The target was a DUF5801 repeats-in-toxin domain-containing protein from Aeromonas, possibly a single domain of it.

Target sequence: PSVTINVVADGDITLTTQDADTIGPNTDTASASFAAAFLAAAVPSYGADGPGTTTVSGYSLSVTDSNSGLTSNGLVITLAMDGDDVVGSTTDGEVFRISVASDGTVTLTQSAELDHLPEDVDNSNDNSLISLTSGKVLLSATVTVVDGDNDTATGTVSADLGGNINF

Starting minibinder, 81 residues: MTRNELMKYLTSGKVFGKFLAYLLSKGAKTKDFIEALKKAEEGMTFNDFSKKTQRKLYKKMRKYVRKNRKEVEKEYEKMAA

Structure prediction before any mutation:
Amino acid sequence: PSVTINVVADGDITLTTQDADTIGPNTDTASASFAAAFLAAAVPSYGADGPGTTTVSGYSLSVTDSNSGLTSNGLVITLAMDGDDVVGSTTDGEVFRISVASDGTVTLTQSAELDHLPEDVDNSNDNSLISLTSGKVLLSATVTVVDGDNDTATGTVSADLGGNINF
Amino acid sequence: MTRNELMKYLTSGKVFGKFLAYLLSKGAKTKDFIEALKKAEEGMTFNDFSKKTQRKLYKKMRKYVRKNRKEVEKEYEKMAA
């Protein structure tokens, strides 16, 4: 068998936490699944041996640039791995965490406020958002194709989470 | 302990009222803290206040902790022991 890996169509997948809901003892959490988009990016060819199976597994996160471009209370948020998670932190501690489950569900947890535009921080109008940009965090998984004869092919599917993670 | 962790502890549950009482004992007698302590003594937690009041209190508490970090951490260690 073989597999062709296309670009992951993740433009409609967003995780948004509400910055105002993270003050005091509070955190805010958002989740979204990348499983369907990752599976759709994997185009199998089983050949003459009839229908086989295509699975996506081994979801993992990585940091491609530790400078998030974001700040919290005027301090730079640095991205780093903590085990399997991506953590955005300042010298004041953790601000947000990105995790992924084995089923392809990504979870954003925000535990401290992020800086937005200065006029929007004090504004009763809550329509401002700030996003993690491209080139910072990558979501990857392994595609496995098995044909009717138990022959296998594998590939790697990846999606940059720029624009998917909002605060 | 990070400042973010300290702030979460100081605003949680029943600790919130204790921290307000501590602030007043140290002379931080703003109207906002005095009013908040009265309500905390009646059983309100940080989360029982409006979002506007939460933001105002949190900003002032965070500013106090930033300026008085060493002393506040001492008080925390007493509570945690």

The site consisted of target loops: the stretch D21 to T27, N73, D92 to E94, and S111 to E113. Nothing here was measured; every structure and outcome is a computed prediction. Each round mutated the reference, meaning the best design up to that point.

Round 1 made L37D in binder helix 3, where the leucine had no lasting contact with the target. Predicted affinity rose, and the mutation entered the reference. D37 made no lasting contact either, so the interface does not explain the gain.

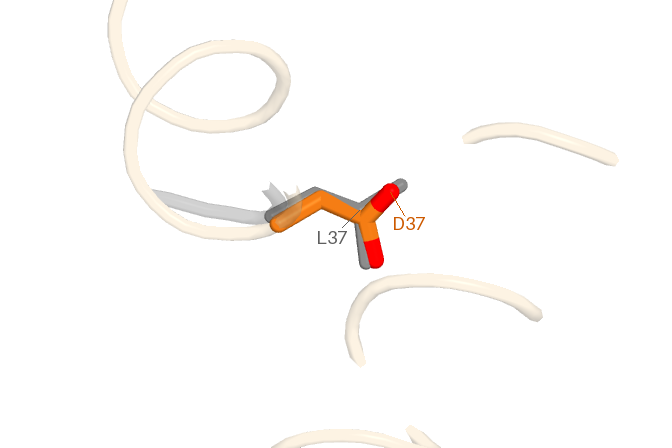
L37D, with the old side chain gray and the new one orange; target residues, blue in the close-ups, are too distant to appear here. These views use one predicted model apiece and draw its polar contacts as dashes; the discussion ignores those that don't recur across predictions.

Round 2 tested K8T in helix 1. The lysine hydrogen-bonded to the backbone of target T22, G24, N26 and S111 and lay against P25 and S111. Predicted affinity fell sharply, and K8 stayed. The variant could not be placed reliably on the target. Threonine is probably too short to replace an ammonium group reaching in among backbone carbonyls.

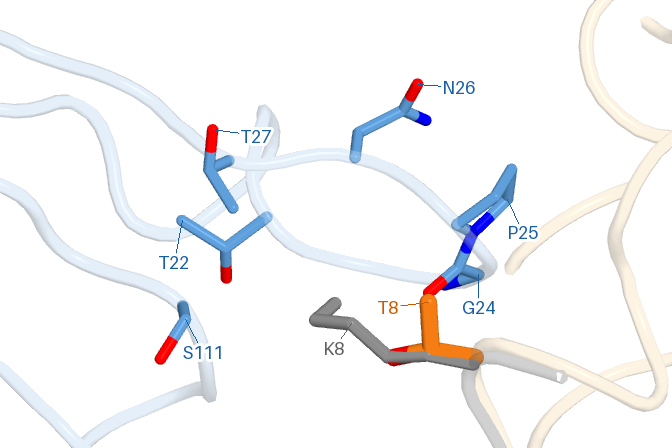
K8T laid onto the earlier pose, with target T22, G24, P25, N26, T27 and S111.

Round 3 paired T45V, in a binder loop, with L57I in helix 4. Neither original residue engaged the target consistently. The predicted effect was positive, and both mutations were carried forward. The new residues also lacked persistent target contacts. An effect on the binder's own fold is possible, but neither mutation can be credited separately.

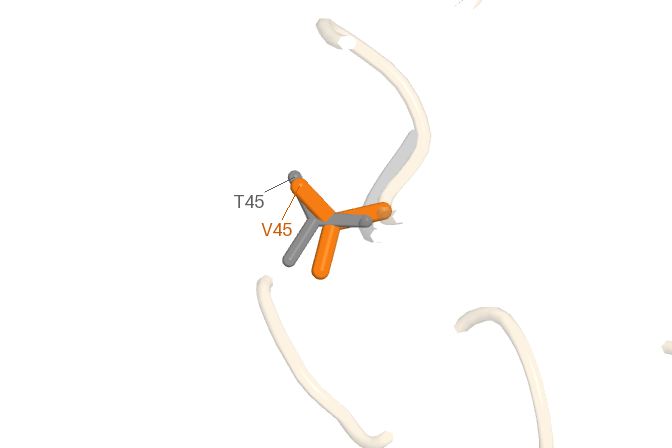
T45V, with no target residue near enough to draw.

Round 4 introduced Y58I in helix 4, where the tyrosine rested against target I23 and G24. The variant was expected to be a much weaker binder and was dropped. No dependable pose emerged, suggesting that a short, branched side chain could not cover this loop as the broad ring had.

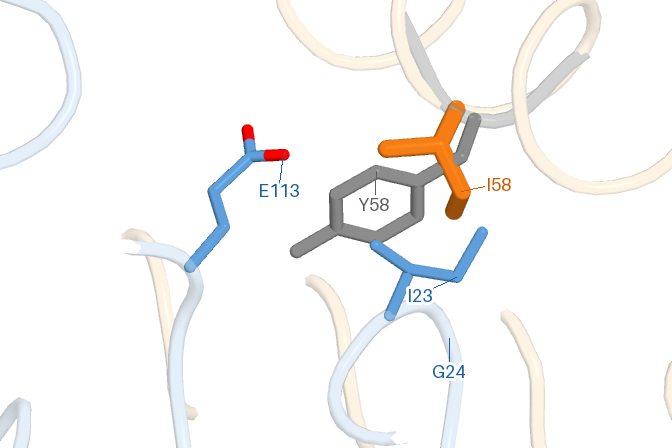
Y58I laid onto the earlier pose, with target I23, G24 and E113.

Round 5 made S12F at a binder loop serine that only grazed target P25. The mutation was predicted to diminish binding greatly, so S12 remained. The binder adopted a different pose, in which F12 had no stable target contact. There may have been no room for a ring in the original arrangement.

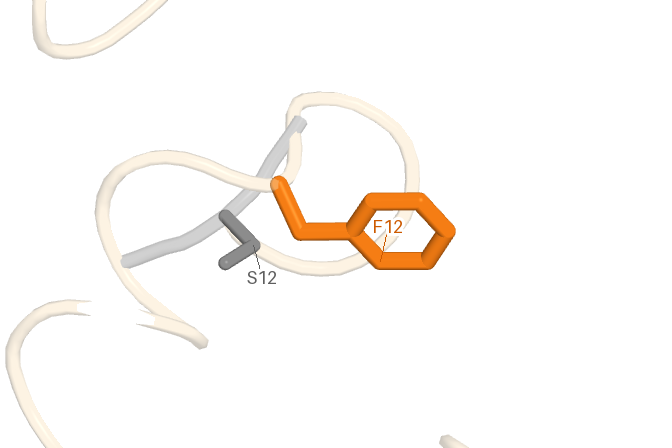
S12F, with the old binder laid onto the new pose and no target residue close enough to show.

Round 6 combined S12A with K51L. Binder S12 brushed target P25, while K51, in helix 4, formed a salt bridge with target D21. The predicted effect was strongly negative, and neither mutation was kept. The binding pose became uncertain. Loss of the charge pair was a plausible contributor, though this round could not separate the two changes.

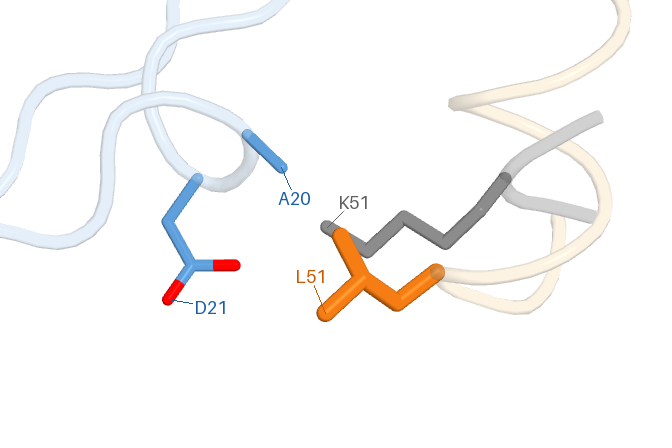
K51L from the double mutant, with target A20 and D21.

Round 7 took K51L alone, again replacing the partner of target D21. Predicted affinity fell, though less steeply, and the reference stood. L51 only skimmed target A20 and I23, apparently a poor exchange for the salt bridge. The comparison suggested that S12A had added to the loss in round 6, at least alongside L51.

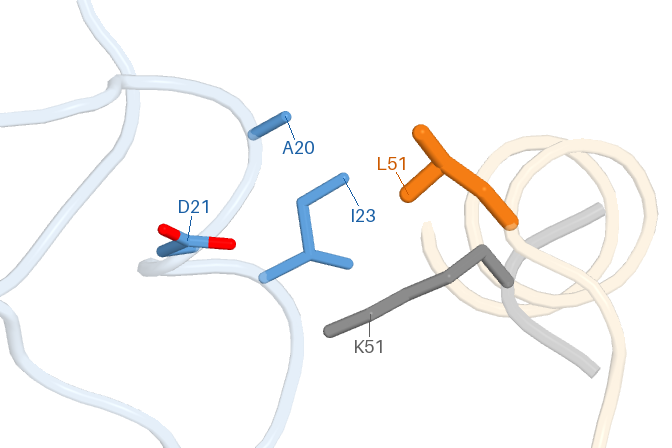
K51L with target A20, D21 and I23.

Round 8 applied K8R and R62Y together. Binder K8 bonded to the backbone of target T22, G24, N26 and S111; R62, in helix 4, leaned on target N73 and formed a salt bridge with D92. The pair was predicted to diminish binding and was discarded. R8 still lay against P25 but kept backbone bonding only to N26. Y62 retained the N73 contact and hydrogen-bonded to D92. Elsewhere, binder Q54 met target I23, and binder R3 lost its backbone bond to D92. The flat guanidinium may have fitted the carbonyls less well than lysine's compact tip, but the lost charge at position 62 could also have mattered.

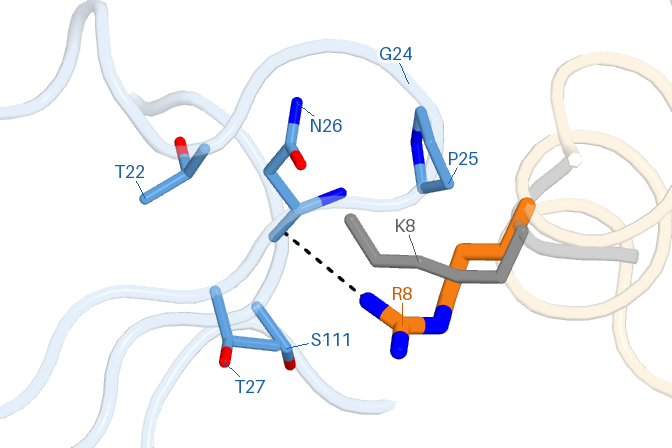
K8R with target T22, G24, P25, N26, T27 and S111.

Round 9 examined F46I in a binder loop, where the phenylalanine covered target I23, G24 and P25. Predicted affinity fell a long way, and F46 was retained. The complex had no trustworthy pose. Aromatic faces sit well against glycine backbone and proline rings, and isoleucine's hydrophobicity probably could not substitute for that shape.

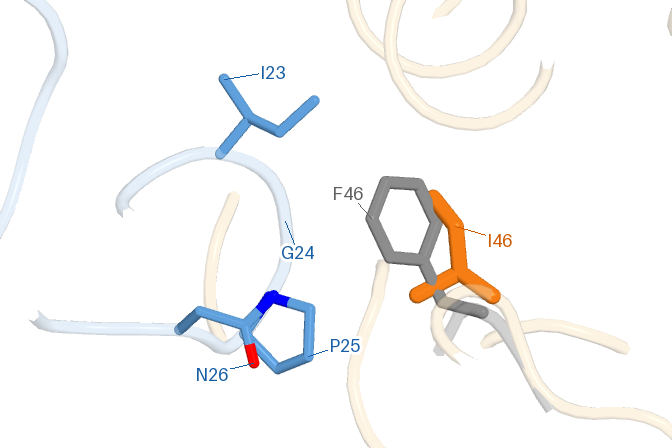
F46I laid onto the earlier pose, with target I23, G24, P25 and N26.

Round 10 made R3N in helix 1. The arginine engaged target D92 through packing, a salt bridge and a backbone-to-backbone hydrogen bond. Predicted affinity was essentially unchanged, and the reference stayed as it was. N3 preserved the packing and backbone bond and made a further hydrogen bond to D92, while binder R66 picked up a salt bridge to it. A charge at position 3 thus seemed dispensable.

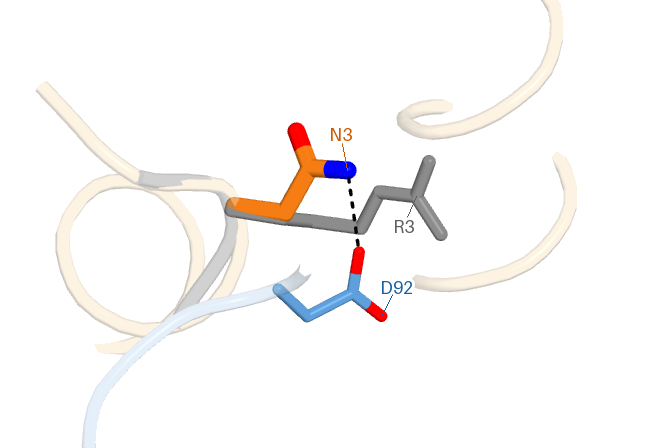
R3N with target D92.

Round 11 tested R55N in helix 4, where the arginine pressed against target I23. A much weaker binder was expected, and the mutation was set aside. N55 hardly reached I23, suggesting that arginine's long aliphatic stem had provided useful nonpolar contact.

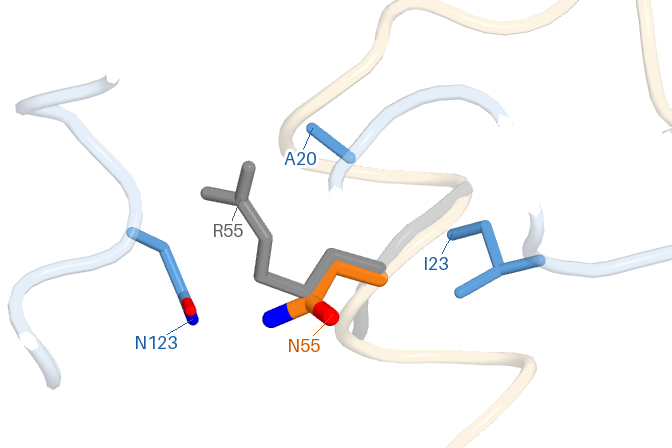
R55N with target A20, I23 and N123.

Round 12 joined T11N to Y58L. Binder T11, in helix 1, sat against target G24, and Y58 against target I23 and G24. The predicted effect was large and negative, leaving the reference unchanged. No reliable pose was found. This agreed with round 4 in hinting that position 58 needed its ring, although T11N could have contributed.

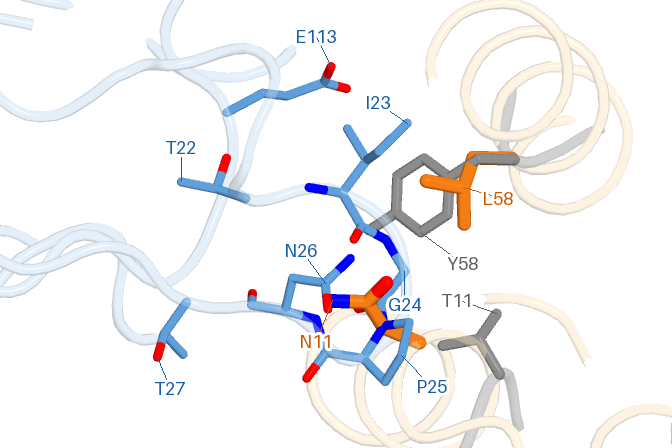
Y58L and T11N laid onto the earlier pose, with target T22 through T27 and E113.

Round 13 introduced R3F, replacing the arginine that packed against target D92, paired with its charge and bonded to its backbone. The mutation was predicted to boost binding and joined the reference. F3 kept the packing and backbone bond. Binder R66 gained a salt bridge to D92, while R62 gave up its own and hydrogen-bonded to target N73. Since R66 had made the same bridge in round 10 without a gain, the benefit may have come from the ring's packing or the shift of R62.

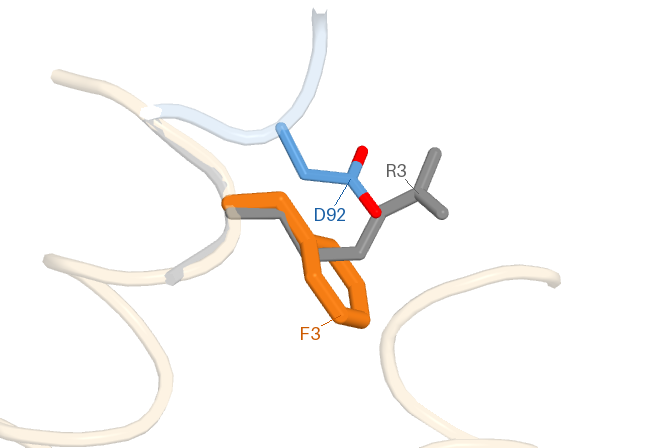
R3F with target D92.

Round 14 made T2I in the loop preceding helix 1. The threonine hydrogen-bonded to the backbone of target D92 and rested on G93. Predicted affinity fell steeply, so T2 stayed. I2 made only glancing contact with either residue. Binder F3 and N4 lost hydrogen bonds to the backbone of target D92 and E94, respectively, and binder R55 came off target I23. The threonine hydroxyl probably helped seat the whole N-terminal segment.

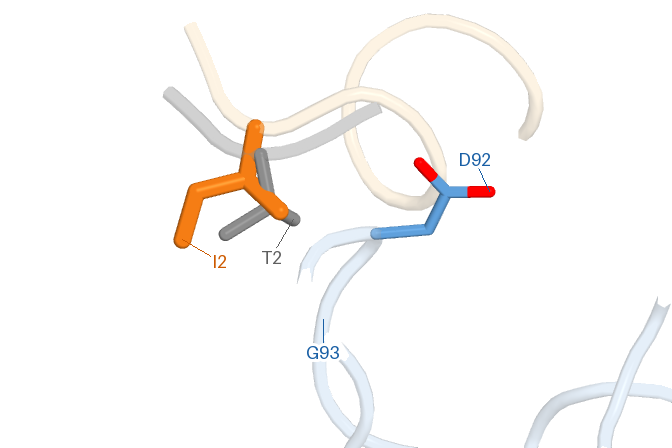
T2I with target D92 and G93.

Round 15 tried R55K at the arginine lying against target I23. The predicted effect was about neutral, and R55 remained in the reference. K55 maintained the packing. Set beside the asparagine of round 11, this suggested that a long side chain, perhaps helped by positive charge, mattered more than the guanidinium itself.

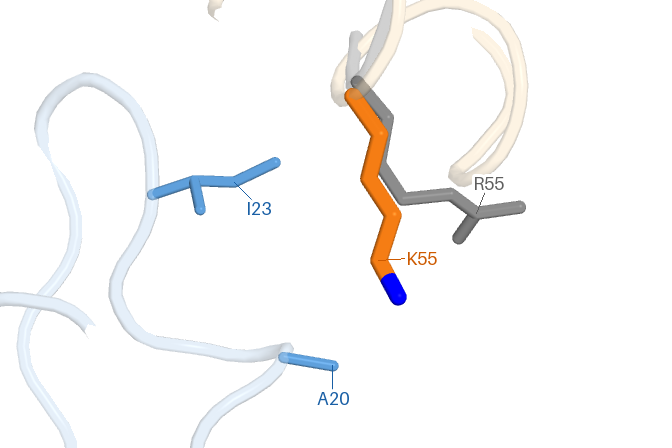
R55K with target A20 and I23.

Round 16 tested N4R in helix 1. The asparagine lay against target D92, shared a main-chain hydrogen bond with it, and also bonded to the backbone of D92 and E94. The variant was expected to be a far weaker binder and was not adopted. R4 kept the main-chain bond and the E94 bond and spread over target D92, G93 and A112, while binder K51 and R62 gained packing on target A20 and N73. However, binder T2 and F3 lost their bonds to the D92 backbone, and K8 lost its bond to target T22. The larger residue seemingly disturbed a precise network that extra packing could not replace.

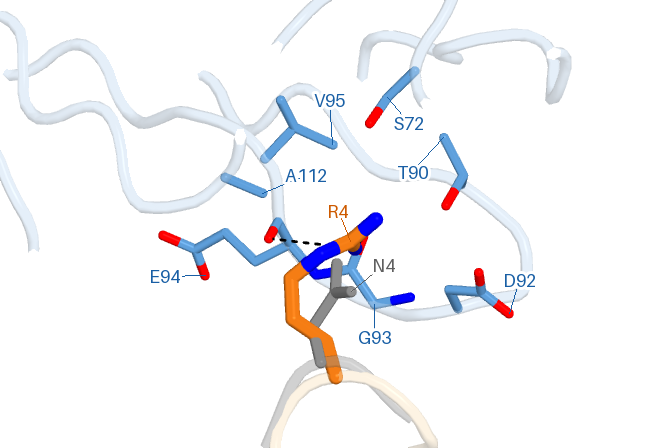
N4R with target S72, T90, D92 through V95, and A112.

The best design was the reference from round 13, carrying R3F, L37D, T45V and L57I. It was expected to be a far stronger binder than the starting design, and its interface was modelled with confidence.

Final sequence: MTFNELMKYLTSGKVFGKFLAYLLSKGAKTKDFIEADKKAEEGMVFNDFSKKTQRKIYKKMRKYVRKNRKEVEKEYEKMAA

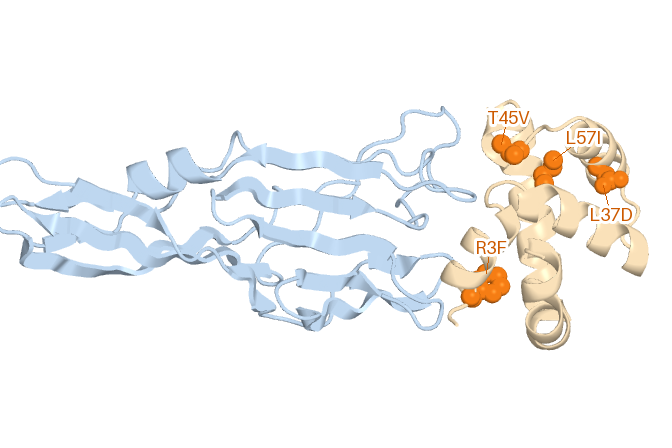
The final complex, with the target pale blue, the binder pale orange and side chains that differ from the start as orange spheres.

The predictions favored a binder that hydrogen-bonded to exposed loop backbone and covered target I23 to P25. Backbone recognition called for small polar residues, T2 and N4, facing target D92 to E94, and a lysine at position 8 reaching target T22, G24, N26 and S111. The cover came from aromatic F46 and Y58, with T11 alongside and a long arginine or lysine at 55. Binder K51, R62 and R66 supplied positive charges opposite target D21, E113 and D92, though only K51 was tested alone. Position 3 did best with phenylalanine. D37 and the V45/I57 pair were favored for reasons the contacts did not reveal. The predictions argued against aliphatic replacements at 2, 46, 51 and 58, shorter side chains at 8 and 55, and added bulk at 4 and 12.